User: Which surface of the Robiginitomaculaceae head-tail adaptor protein does this antibody Fv cover?

Target: MIGRMRARVGLYSPETIADDLGGTITSWTFRHAIWAAIKPKAISETRENGRLSVTQTYLVVIRYTSRFPERARLVWNGRILRVVAASDPDTRGERLHLICEEESQ

Starting Fv: VH: QVQLVQSGAEVKKPGSSVKVSCKASGGSFDTDFLIWVRQAPGQGLEWMGRIFPLFGATNYAQKFQGRVTITADKSTTTAYMELSSLRSEDTAVYYCAREADRYDEYVIEDWGQGTLVTVSS VL: DIQMTQSPSTLSASVGDRVTITCRASQSIYFDLAWYQQKPGKAPKLLIYKASTLQSGVPSRFSGSGSGTEFTLTISSLQPDDFATYYCQQDDWSRLTFGQGTKLEIK

Structure prediction before any mutation:
């Protein structure tokens, strides 16, 4: 299987949109498709009501942007990744390192 | 070279719907945005919405929310824009266009030839 | 949606003139602004993106500047081929909006 070394992810964030009645609606809004390097990191297991639940953690590296949303969700290969933390570890303004947890199996 | 070929002109009555197609060739269909922009006679450009075919993700302009549906068929590399509840004000040339991927940004590089939709009673 | 207001709506100028077209956003769009040129009967052509980056093949007499809510397109020495309608376009990382256009006419 030959493909790109880079992964393509969909970026989503919450958005509050005014409606015609003077109120607001909040939903997960698609923002952009971004290129990312994705590396699996850790698996954690949780048992609830006799069910095994598995959480996979990923390191997701993207180009730096000051516009990265405070709350974010990534979609990659049908997986939903909740962004737990974002950092610029070398403070050079070149890359963002995103720590993500997969929300479901 | 990317080419975008749209379906032909249509004449519609008020209250009906129109579905315009946009066939893409020569590029990466599912990893680019396809957008829809209209231009009424003598008027400016008006963005209607977009789709990212890989995810099926869409965004719509607030003015058209609820009336416009944008879809894509990856197997035929064709995008569709359907506008319902047509009014005479919807008479316009409807363009599809492609936002080309350039690493960390998108640029609108390619436009279809346009499709005239005329809404009259 | 973010409102984009261009000024002037119509601009008359002569070959060789320096012209400036402005575009104002109703809220900050950072640097996510593009400029397009459209001639009658043709689809728009990209000139500038990310507020100031010149598209490949566009003459260097075109330049863009600005950030946040205020942006300008400048043509340093107007040529006969530059008489057209110009549009700004914003990207707020979900929805796009065009300005109403500026028609640049020969004086």
């Amino acid at each position: 299987m030959i493909g790109r070394m880079r992964a393509r992810v969909g970026l989503y964030s919450p958005e509050t949109i005014a409606d015609d009645l003077g109120g607001t609606i909040t939903s997960w809004t698609f923002r952009h498709a971004i290129w990312a390097a994705i590396k699996p990191k850790a698996i954690s297991e949780t048992r609830e009501n006799g069910r095994l639940s598995v959480t996979q953690t990923y390191l997701v590296v993207i180009r730096y942007t000051s516009r990265f949303p405070e709350r974010a969700r990534l979609v990659w290969n049908g997986r939903i990744l909740r962004v737990v933390a974002a950092s610029d570890p070398d403070t050079r303004g070149e890359r963002l390192h995103l720590i993500c947890e997969e929300e479901s199996q | 070279q990317v080419q975008l070929v749209q379906s032909g002109a249509e004449v519609k009555k008020p209250g009906s719907s129109v579905k315009v197609s946009c066939k893409a060739s020569g590029g990466s269909f599912d990893t680019d945005f396809l957008i829809w922009v209209r231009q009424a006679p003598g008027q400016g450009l008006e963005w209607m919405g977009r789709i990212f075919p890989l995810f099926g993700a869409t965004n719509y302009a607030q003015k058209f929310q609820g009336r416009v549906t944008i879809t894509a068929d990856k197997s035929t590399t064709t995008a569709y824009m359907e506008l319902s509840s047509l009014r005479s004000e919807d008479t316009a040339v409807y363009y599809c266009a492609r936002e080309a991927d350039r690493y960390d940004e998108y640029v609108i590089e390619d436009w279809g030839q346009g499709t005239l939709v005329t809404v009259s009673s | 949606d973010i409102q984009m207001t261009q000024s002037p709506s119509t601009l008359s100028a002569s070959v060789g003139d320096r012209v400036t077209i402005t575009c104002r956003a109703s809220q900050s769009i950072y640097f996510d602004l593009a400029w397009y040129q459209q001639k009658p009967g043709k689809a728009p052509k990209l000139l500038i993106y990310k507020a100031s980056t010149l598209q490949s093949g566009v003459p260097s007499r075109f330049s863009g500047s600005g950030s946040g809510t205020e942006f300008t397109l400048t043509i340093s020495s107007l040529q006969p081929d530059d008489f057209a309608t110009y549009y700004c376009q914003q990207d707020d990382w979900s929805r796009l909006t065009f300005g109403q256009g500026t028609k640049l006419e020969i004086k």

Model: It covers the strands carrying Arg8 to Glu15 and Phe30 to Ala33, and extends to Arg63 and the loop holding Thr65 and Arg67. All structures and effects on binding here are model predictions, with no assay behind them. Binder residues are marked HC or LC for heavy or light chain, and unmarked residues are the target's. Numbering is sequential along each chain. Each variant is compared with the parent sequence, the best design so far.

User: What does LC Ser94 to Ala do?

Model: The serine lies against Arg31 and hydrogen-bonds to it. The substitution is expected to enhance affinity and joins the parent sequence. Alanine keeps the packing without the bond, suggesting that the hydroxyl does not repay the cost of shedding its water.

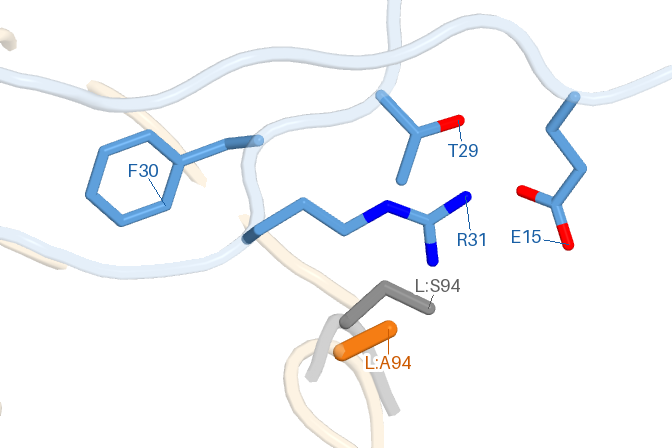
LC Ser94 to Ala near Phe30 and Arg31, with the old side chain gray, the new one orange and target residues blue. Each close-up shows one of several predicted models, with close polar atoms joined by dashes; only those that persist from model to model count as bonds in the text.

User: What about HC Tyr103 to Ser with LC Tyr30 to Gln?

Model: HC Tyr103 only grazes Arg63, while LC Tyr30 rests on Arg67. Predicted affinity is essentially unchanged, so the parent sequence stays. Both replacements keep those contacts, so neither ring seems essential in this background.

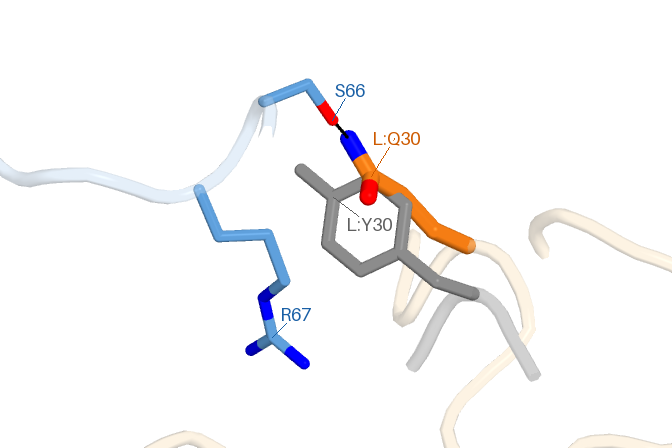
LC Tyr30 to Gln beside Ser66 and Arg67.

User: And HC Phe33 to Tyr with HC Tyr103 to Asp?

Model: HC Phe33 sits against Phe30, and HC Tyr103 brushes Arg63. This pair underperforms in silico. The new tyrosine hydrogen-bonds to His32 and the Ala33 backbone, and the aspartate scarcely reaches Arg63. Salt bridges from HC Asp101 to Arg8 and LC Arg95 to Glu15 disappear, perhaps outweighing the gains.

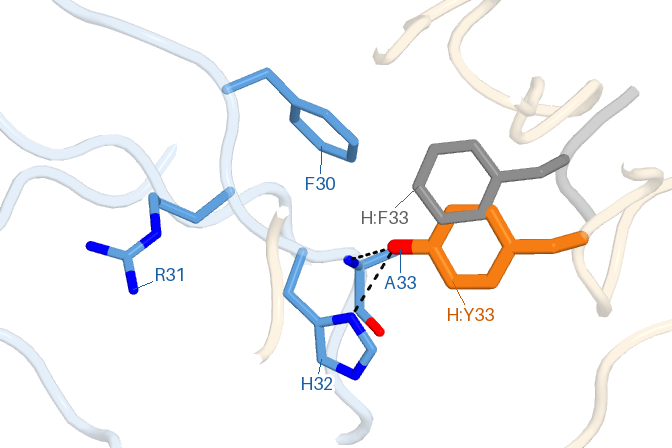
HC Phe33 to Tyr near Phe30, His32 and Ala33.

User: What does HC Phe33 to Tyr do alone?

Model: With only this neighbor of Phe30 changed, the variant matches the parent sequence in silico and is not kept. Tyrosine retains the packing and bonds to the Ala33 backbone. That implicates HC Tyr103 to Asp, alone or in combination, in the previous loss.

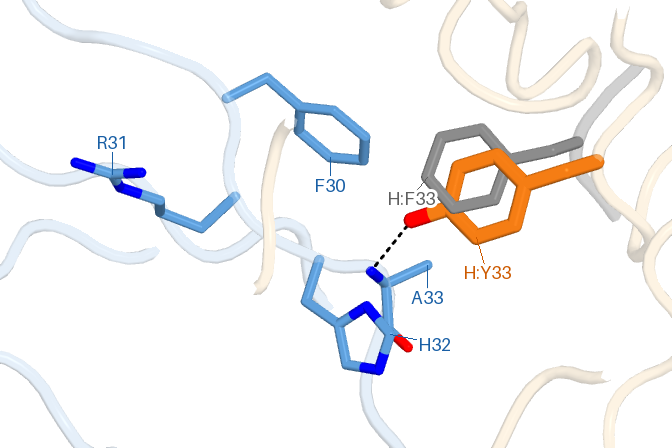
HC Phe33 to Tyr alongside the stretch from Phe30 to Ala33.

User: How does HC Asp104 to Tyr fare?

Model: The aspartate forms a salt bridge with Arg63. Affinity is expected to stay about level, and the parent sequence stands. Tyrosine spreads over His32, Arg63 and Thr65 and bonds to the Arg63 backbone. However, HC Asp101 and HC Tyr106 lose their polar links to Arg8, so the changes may cancel.

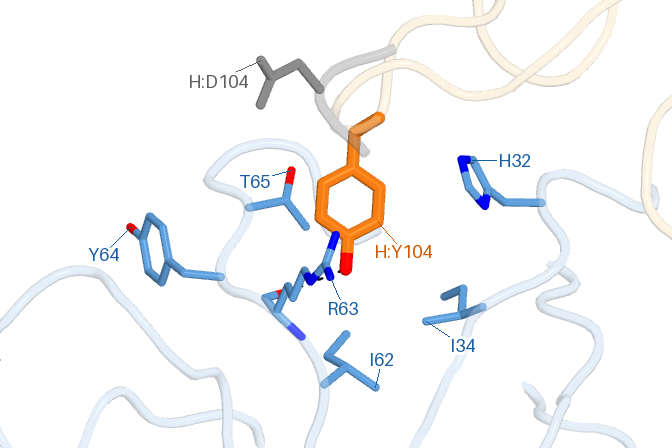
HC Asp104 to Tyr near His32, Arg63 and Thr65, with the old binder overlaid on the new pose.

User: What about HC Asn59 to Asp with LC Asp91 to Glu?

Model: HC Asn59 hydrogen-bonds to the Phe30 backbone, and LC Asp91 skims His32 and Arg67. The pair is predicted to destabilize the complex severely. No reliable pose emerges. Aspartate lacks asparagine's hydrogen-bond donor, which could matter, but the two effects cannot be separated.

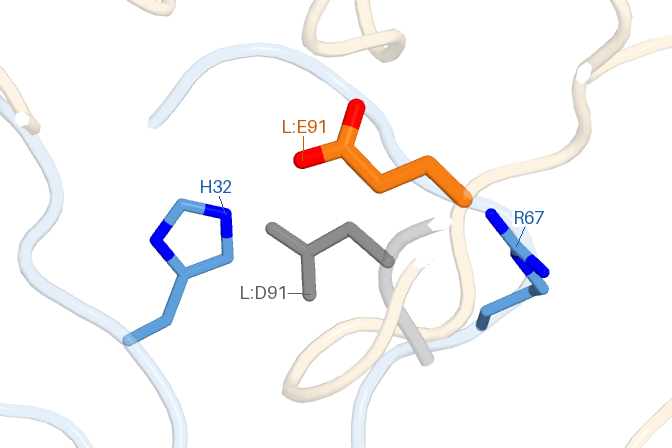
LC Asp91 to Glu with His32 and Arg67.

User: And HC Ala57 to His?

Model: The alanine's methyl group meets Phe30. Histidine is expected to reduce affinity sharply. The binder cannot be placed with confidence, so crowding by the larger ring is only a plausible explanation.

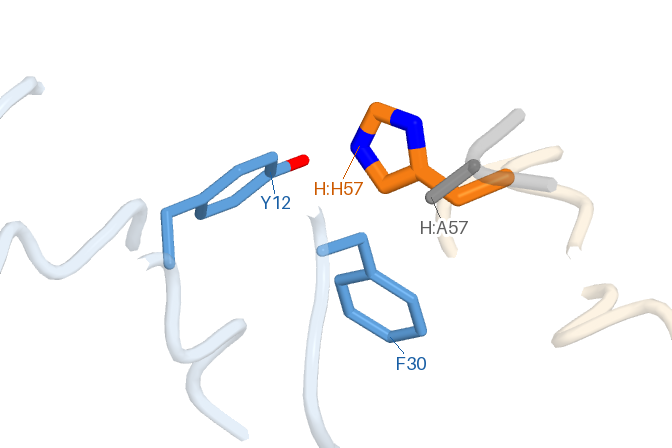
HC Ala57 to His near Tyr12 and Phe30.

User: What about HC Ala57 to Ile?

Model: This replaces the same small contact with Phe30, and it underperforms badly in silico. Isoleucine still touches Phe30, so the contacts alone do not explain the drop. Since both polar and nonpolar replacements suffer, size is the likely constraint.

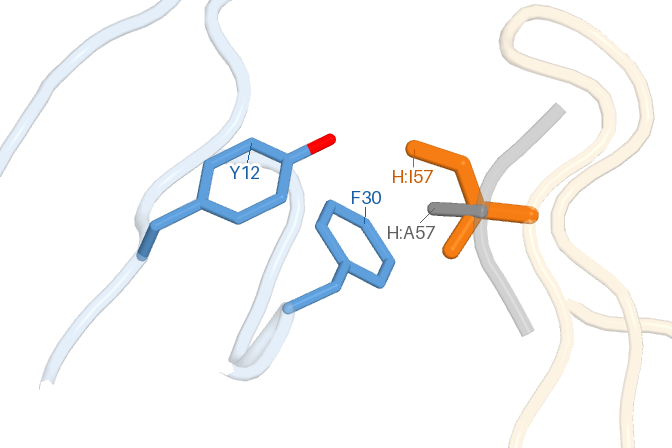
HC Ala57 to Ile near Tyr12 and Phe30.

User: What happens with HC Phe55 to Ile?

Model: The ring covers Val9, Gly10, Phe30 and Val75. The substitution is predicted to destabilize the complex. Isoleucine keeps Val75 and reaches Tyr12 but leaves the others. A branched side chain probably covers these strands less well than a flat ring.

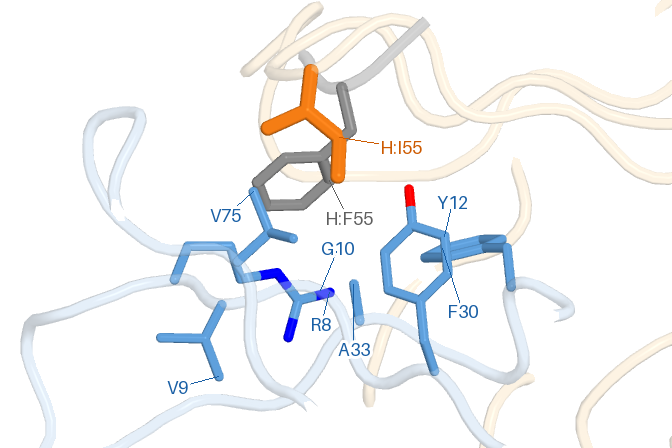
HC Phe55 to Ile among Val9, Gly10, Tyr12, Phe30 and Val75.

User: And LC Ala94 to Gly?

Model: Alanine leans on Arg31. Removing its methyl group is expected to reduce affinity. Glycine hardly reaches Arg31, and HC Leu54 and HC Phe55 lose contact with Arg8 and Phe30, respectively. Lost packing and a more flexible loop may both contribute.

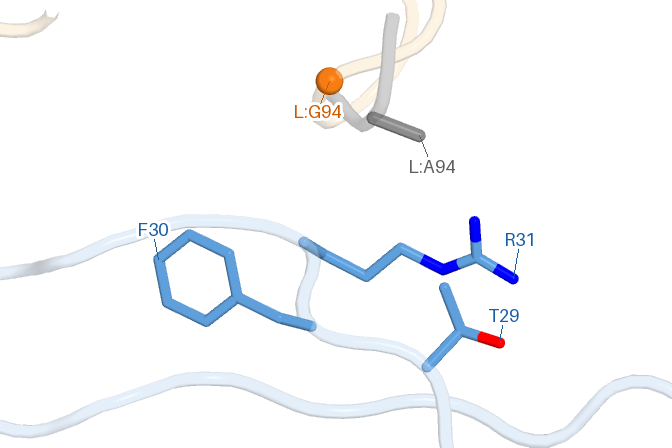
LC Ala94 to Gly beside Thr29, Phe30 and Arg31.

User: How about HC Phe52 to Tyr with LC Asp91 to Val?

Model: HC Phe52 contacts Phe30 and Ala33, while LC Asp91 lies at the fringe of His32 and Arg67. The variant underperforms in silico. Tyrosine keeps both contacts, and the valine's backbone bonds to Arg67. HC Thr31 loses its bond to Arg8, and LC Arg95 approaches Arg31, possibly causing repulsion. Neither substitution can be singled out.

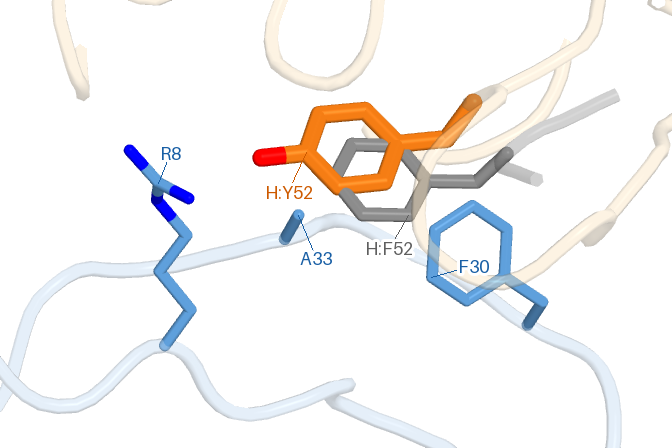
HC Phe52 to Tyr near Arg8, Phe30 and Ala33.

User: What does HC Tyr106 to Arg do?

Model: The tyrosine lies against His32 and hydrogen-bonds to Arg8 and the Ala33 backbone. Arginine is predicted to stabilize the complex and is carried forward. It trades those contacts for a bond to the Arg31 backbone, which HC Arg50 releases. HC Tyr103 now engages Thr65 and the Arg63 backbone, so the benefit may come from a reseated CDR-H3 loop.

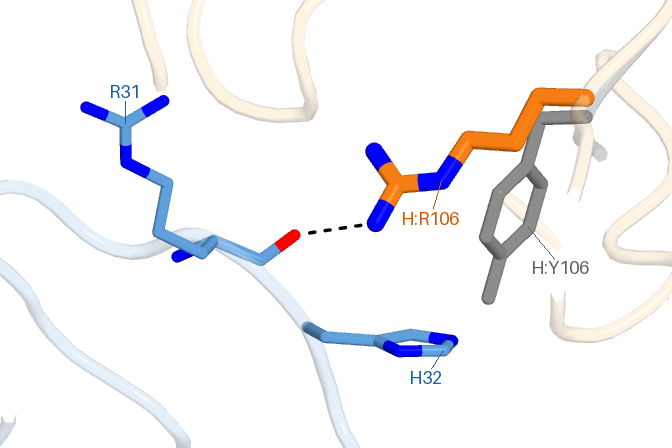
HC Tyr106 to Arg near Arg31 and His32, with the old binder overlaid on the new pose.

User: And HC Phe55 to Val with LC Asp32 to Gln?

Model: HC Phe55 now spans Arg8, Val9, Phe30 and Ala33, and LC Asp32 forms a salt bridge with Arg67. Together the substitutions are expected to reduce affinity. Valine makes no lasting contact, while glutamine keeps packing and a hydrogen bond with Arg67 but lacks the charge. Either loss could be responsible.

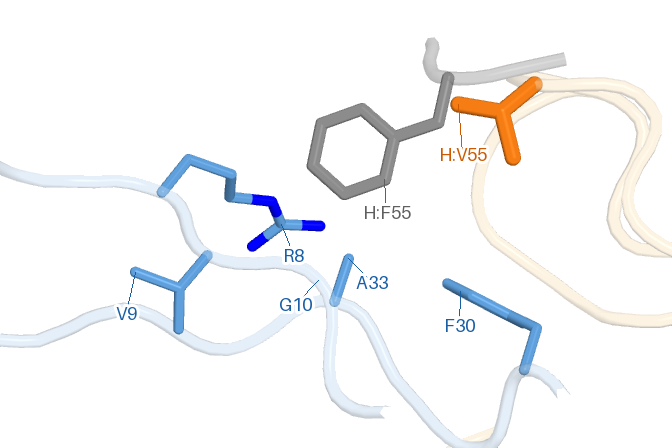
HC Phe55 to Val near Arg8, Val9, Phe30 and Ala33.

User: What about HC Asp101 to Glu?

Model: The aspartate nestles against His32 and hydrogen-bonds to it. Glutamate underperforms by a wide margin in silico. The bond survives, but the packing goes, and HC Tyr103 loses its hold on Arg63 and Thr65. The extra methylene probably disturbs the loop's fit.

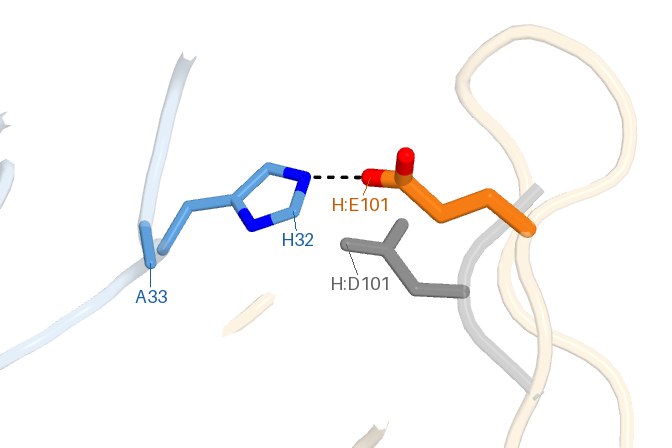
HC Asp101 to Glu beside His32 and Ala33.

User: How does LC Asp92 to Gly fare?

Model: This residue bonds to Arg31 through its own backbone. Glycine is predicted to destabilize the complex greatly. It only brushes Arg67, the binder shifts, and HC Tyr103 and HC Asp104 lose contacts with Thr65. Aspartate may maintain a loop shape that flexible glycine cannot.

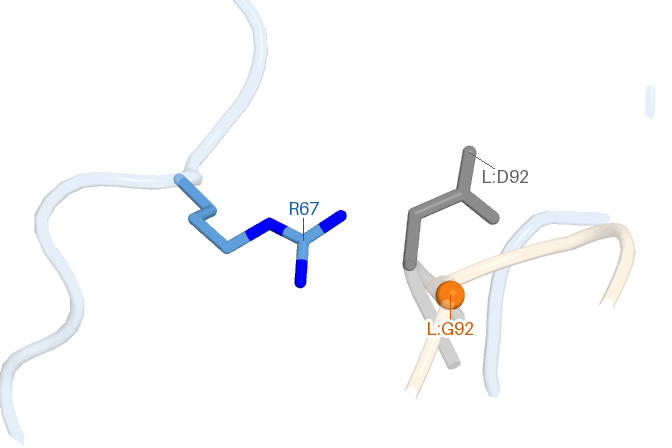
LC Asp92 to Gly near Arg67, with the old binder overlaid on the new pose.

User: And HC Tyr103 to Asp with LC Ala94 to Tyr?

Model: HC Tyr103 now contacts His32, Ile34, Arg63 and Thr65, and LC Ala94 touches Arg31. The pair is expected to reduce affinity steeply. LC Tyr94 keeps Arg31 and bonds to Glu15, but HC Asp103 finds no stable partner. Losing a well-packed ring is a plausible cause, though added bulk at LC position 94 may contribute.

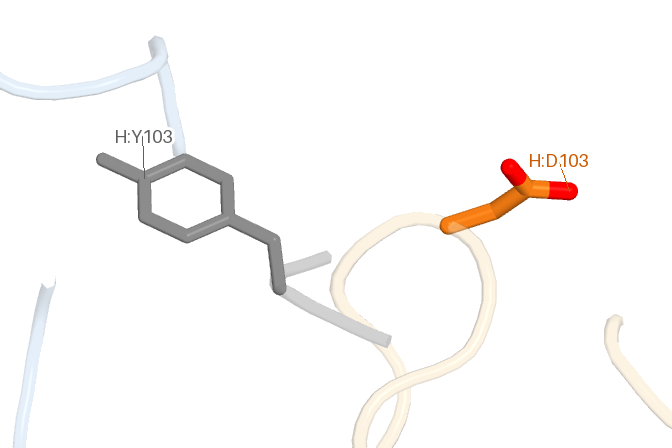
HC Tyr103 to Asp, with the old binder overlaid on the new pose and no target residue near enough to draw.

User: What about HC Phe33 to Tyr with HC Asp104 to Tyr?

Model: HC Phe33 rests on Phe30, while HC Asp104 now bonds to Thr65 and, through its backbone, Arg67. This variant outperforms the parent sequence in silico, and both substitutions are kept. HC Tyr33 adds bonds to His32 and the Ala33 backbone. HC Tyr104 covers His32, Arg63 and Thr65 and bonds to the Arg63 backbone in place of HC Tyr103. Each is neutral alone in the earlier background, so the gain may depend on their pairing, on HC Arg106, or on both.

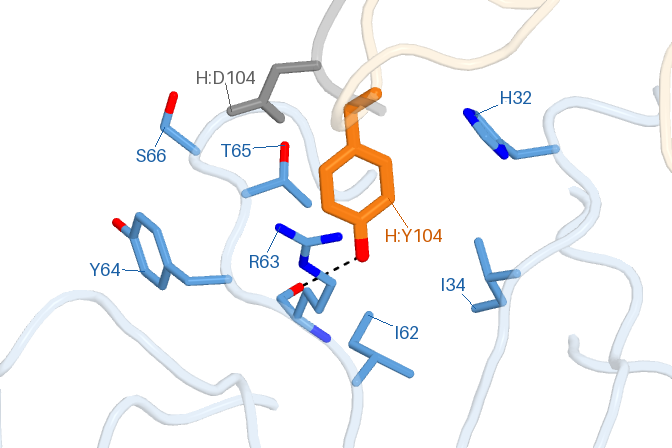
HC Asp104 to Tyr among His32, Ile34, Arg63 and Thr65.

User: Which design is best overall?

Model: The one combining LC Ser94 to Ala, HC Tyr106 to Arg, HC Phe33 to Tyr and HC Asp104 to Tyr. It far outperforms the starting Fv in silico, and its interface is confidently predicted.

Its sequence: VH: QVQLVQSGAEVKKPGSSVKVSCKASGGSFDTDYLIWVRQAPGQGLEWMGRIFPLFGATNYAQKFQGRVTITADKSTTTAYMELSSLRSEDTAVYYCAREADRYYERVIEDWGQGTLVTVSS VL: DIQMTQSPSTLSASVGDRVTITCRASQSIYFDLAWYQQKPGKAPKLLIYKASTLQSGVPSRFSGSGSGTEFTLTISSLQPDDFATYYCQQDDWARLTFGQGTKLEIK

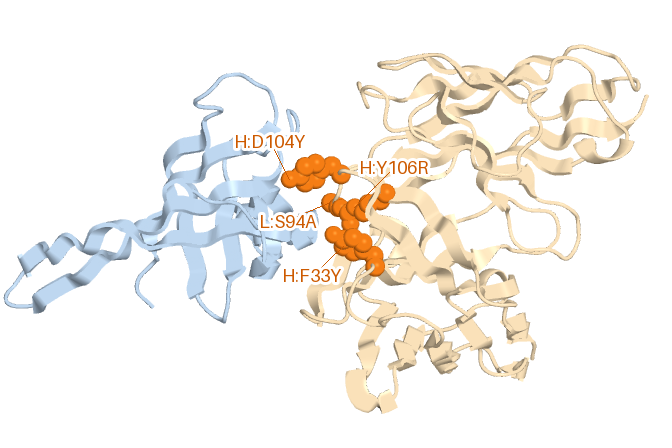
The whole final complex, with the target pale blue, the binder pale orange and side chains that differ from the start as orange spheres.

User: What does this target want from a binder?

Model: Around Phe30, the predictions favor aromatic rings at HC positions 33, 52 and 55, a small alanine at HC 57, and HC Asn59 bonding to the target backbone. Across Arg31, His32, Arg63 and Thr65, they favor a short aspartate at HC 101, tyrosine at HC 103, and HC Arg106 together with tyrosines at HC 33 and 104.

On the light chain, the favored design has LC Trp93 spanning the strands and the loop, LC Ala94 against Arg31, and salt bridges from LC Asp32 to Arg67 and LC Arg95 to Glu15, though no variant isolates the tryptophan or either bridge.

The predictions argue against bulk at HC 57, a branched aliphatic residue at HC 55, a longer acid at HC 101, and glycine at LC 92 or 94. Overall, they favor side chains that fit the available space and preserve the loops' placement over ones that merely add a hydrogen bond.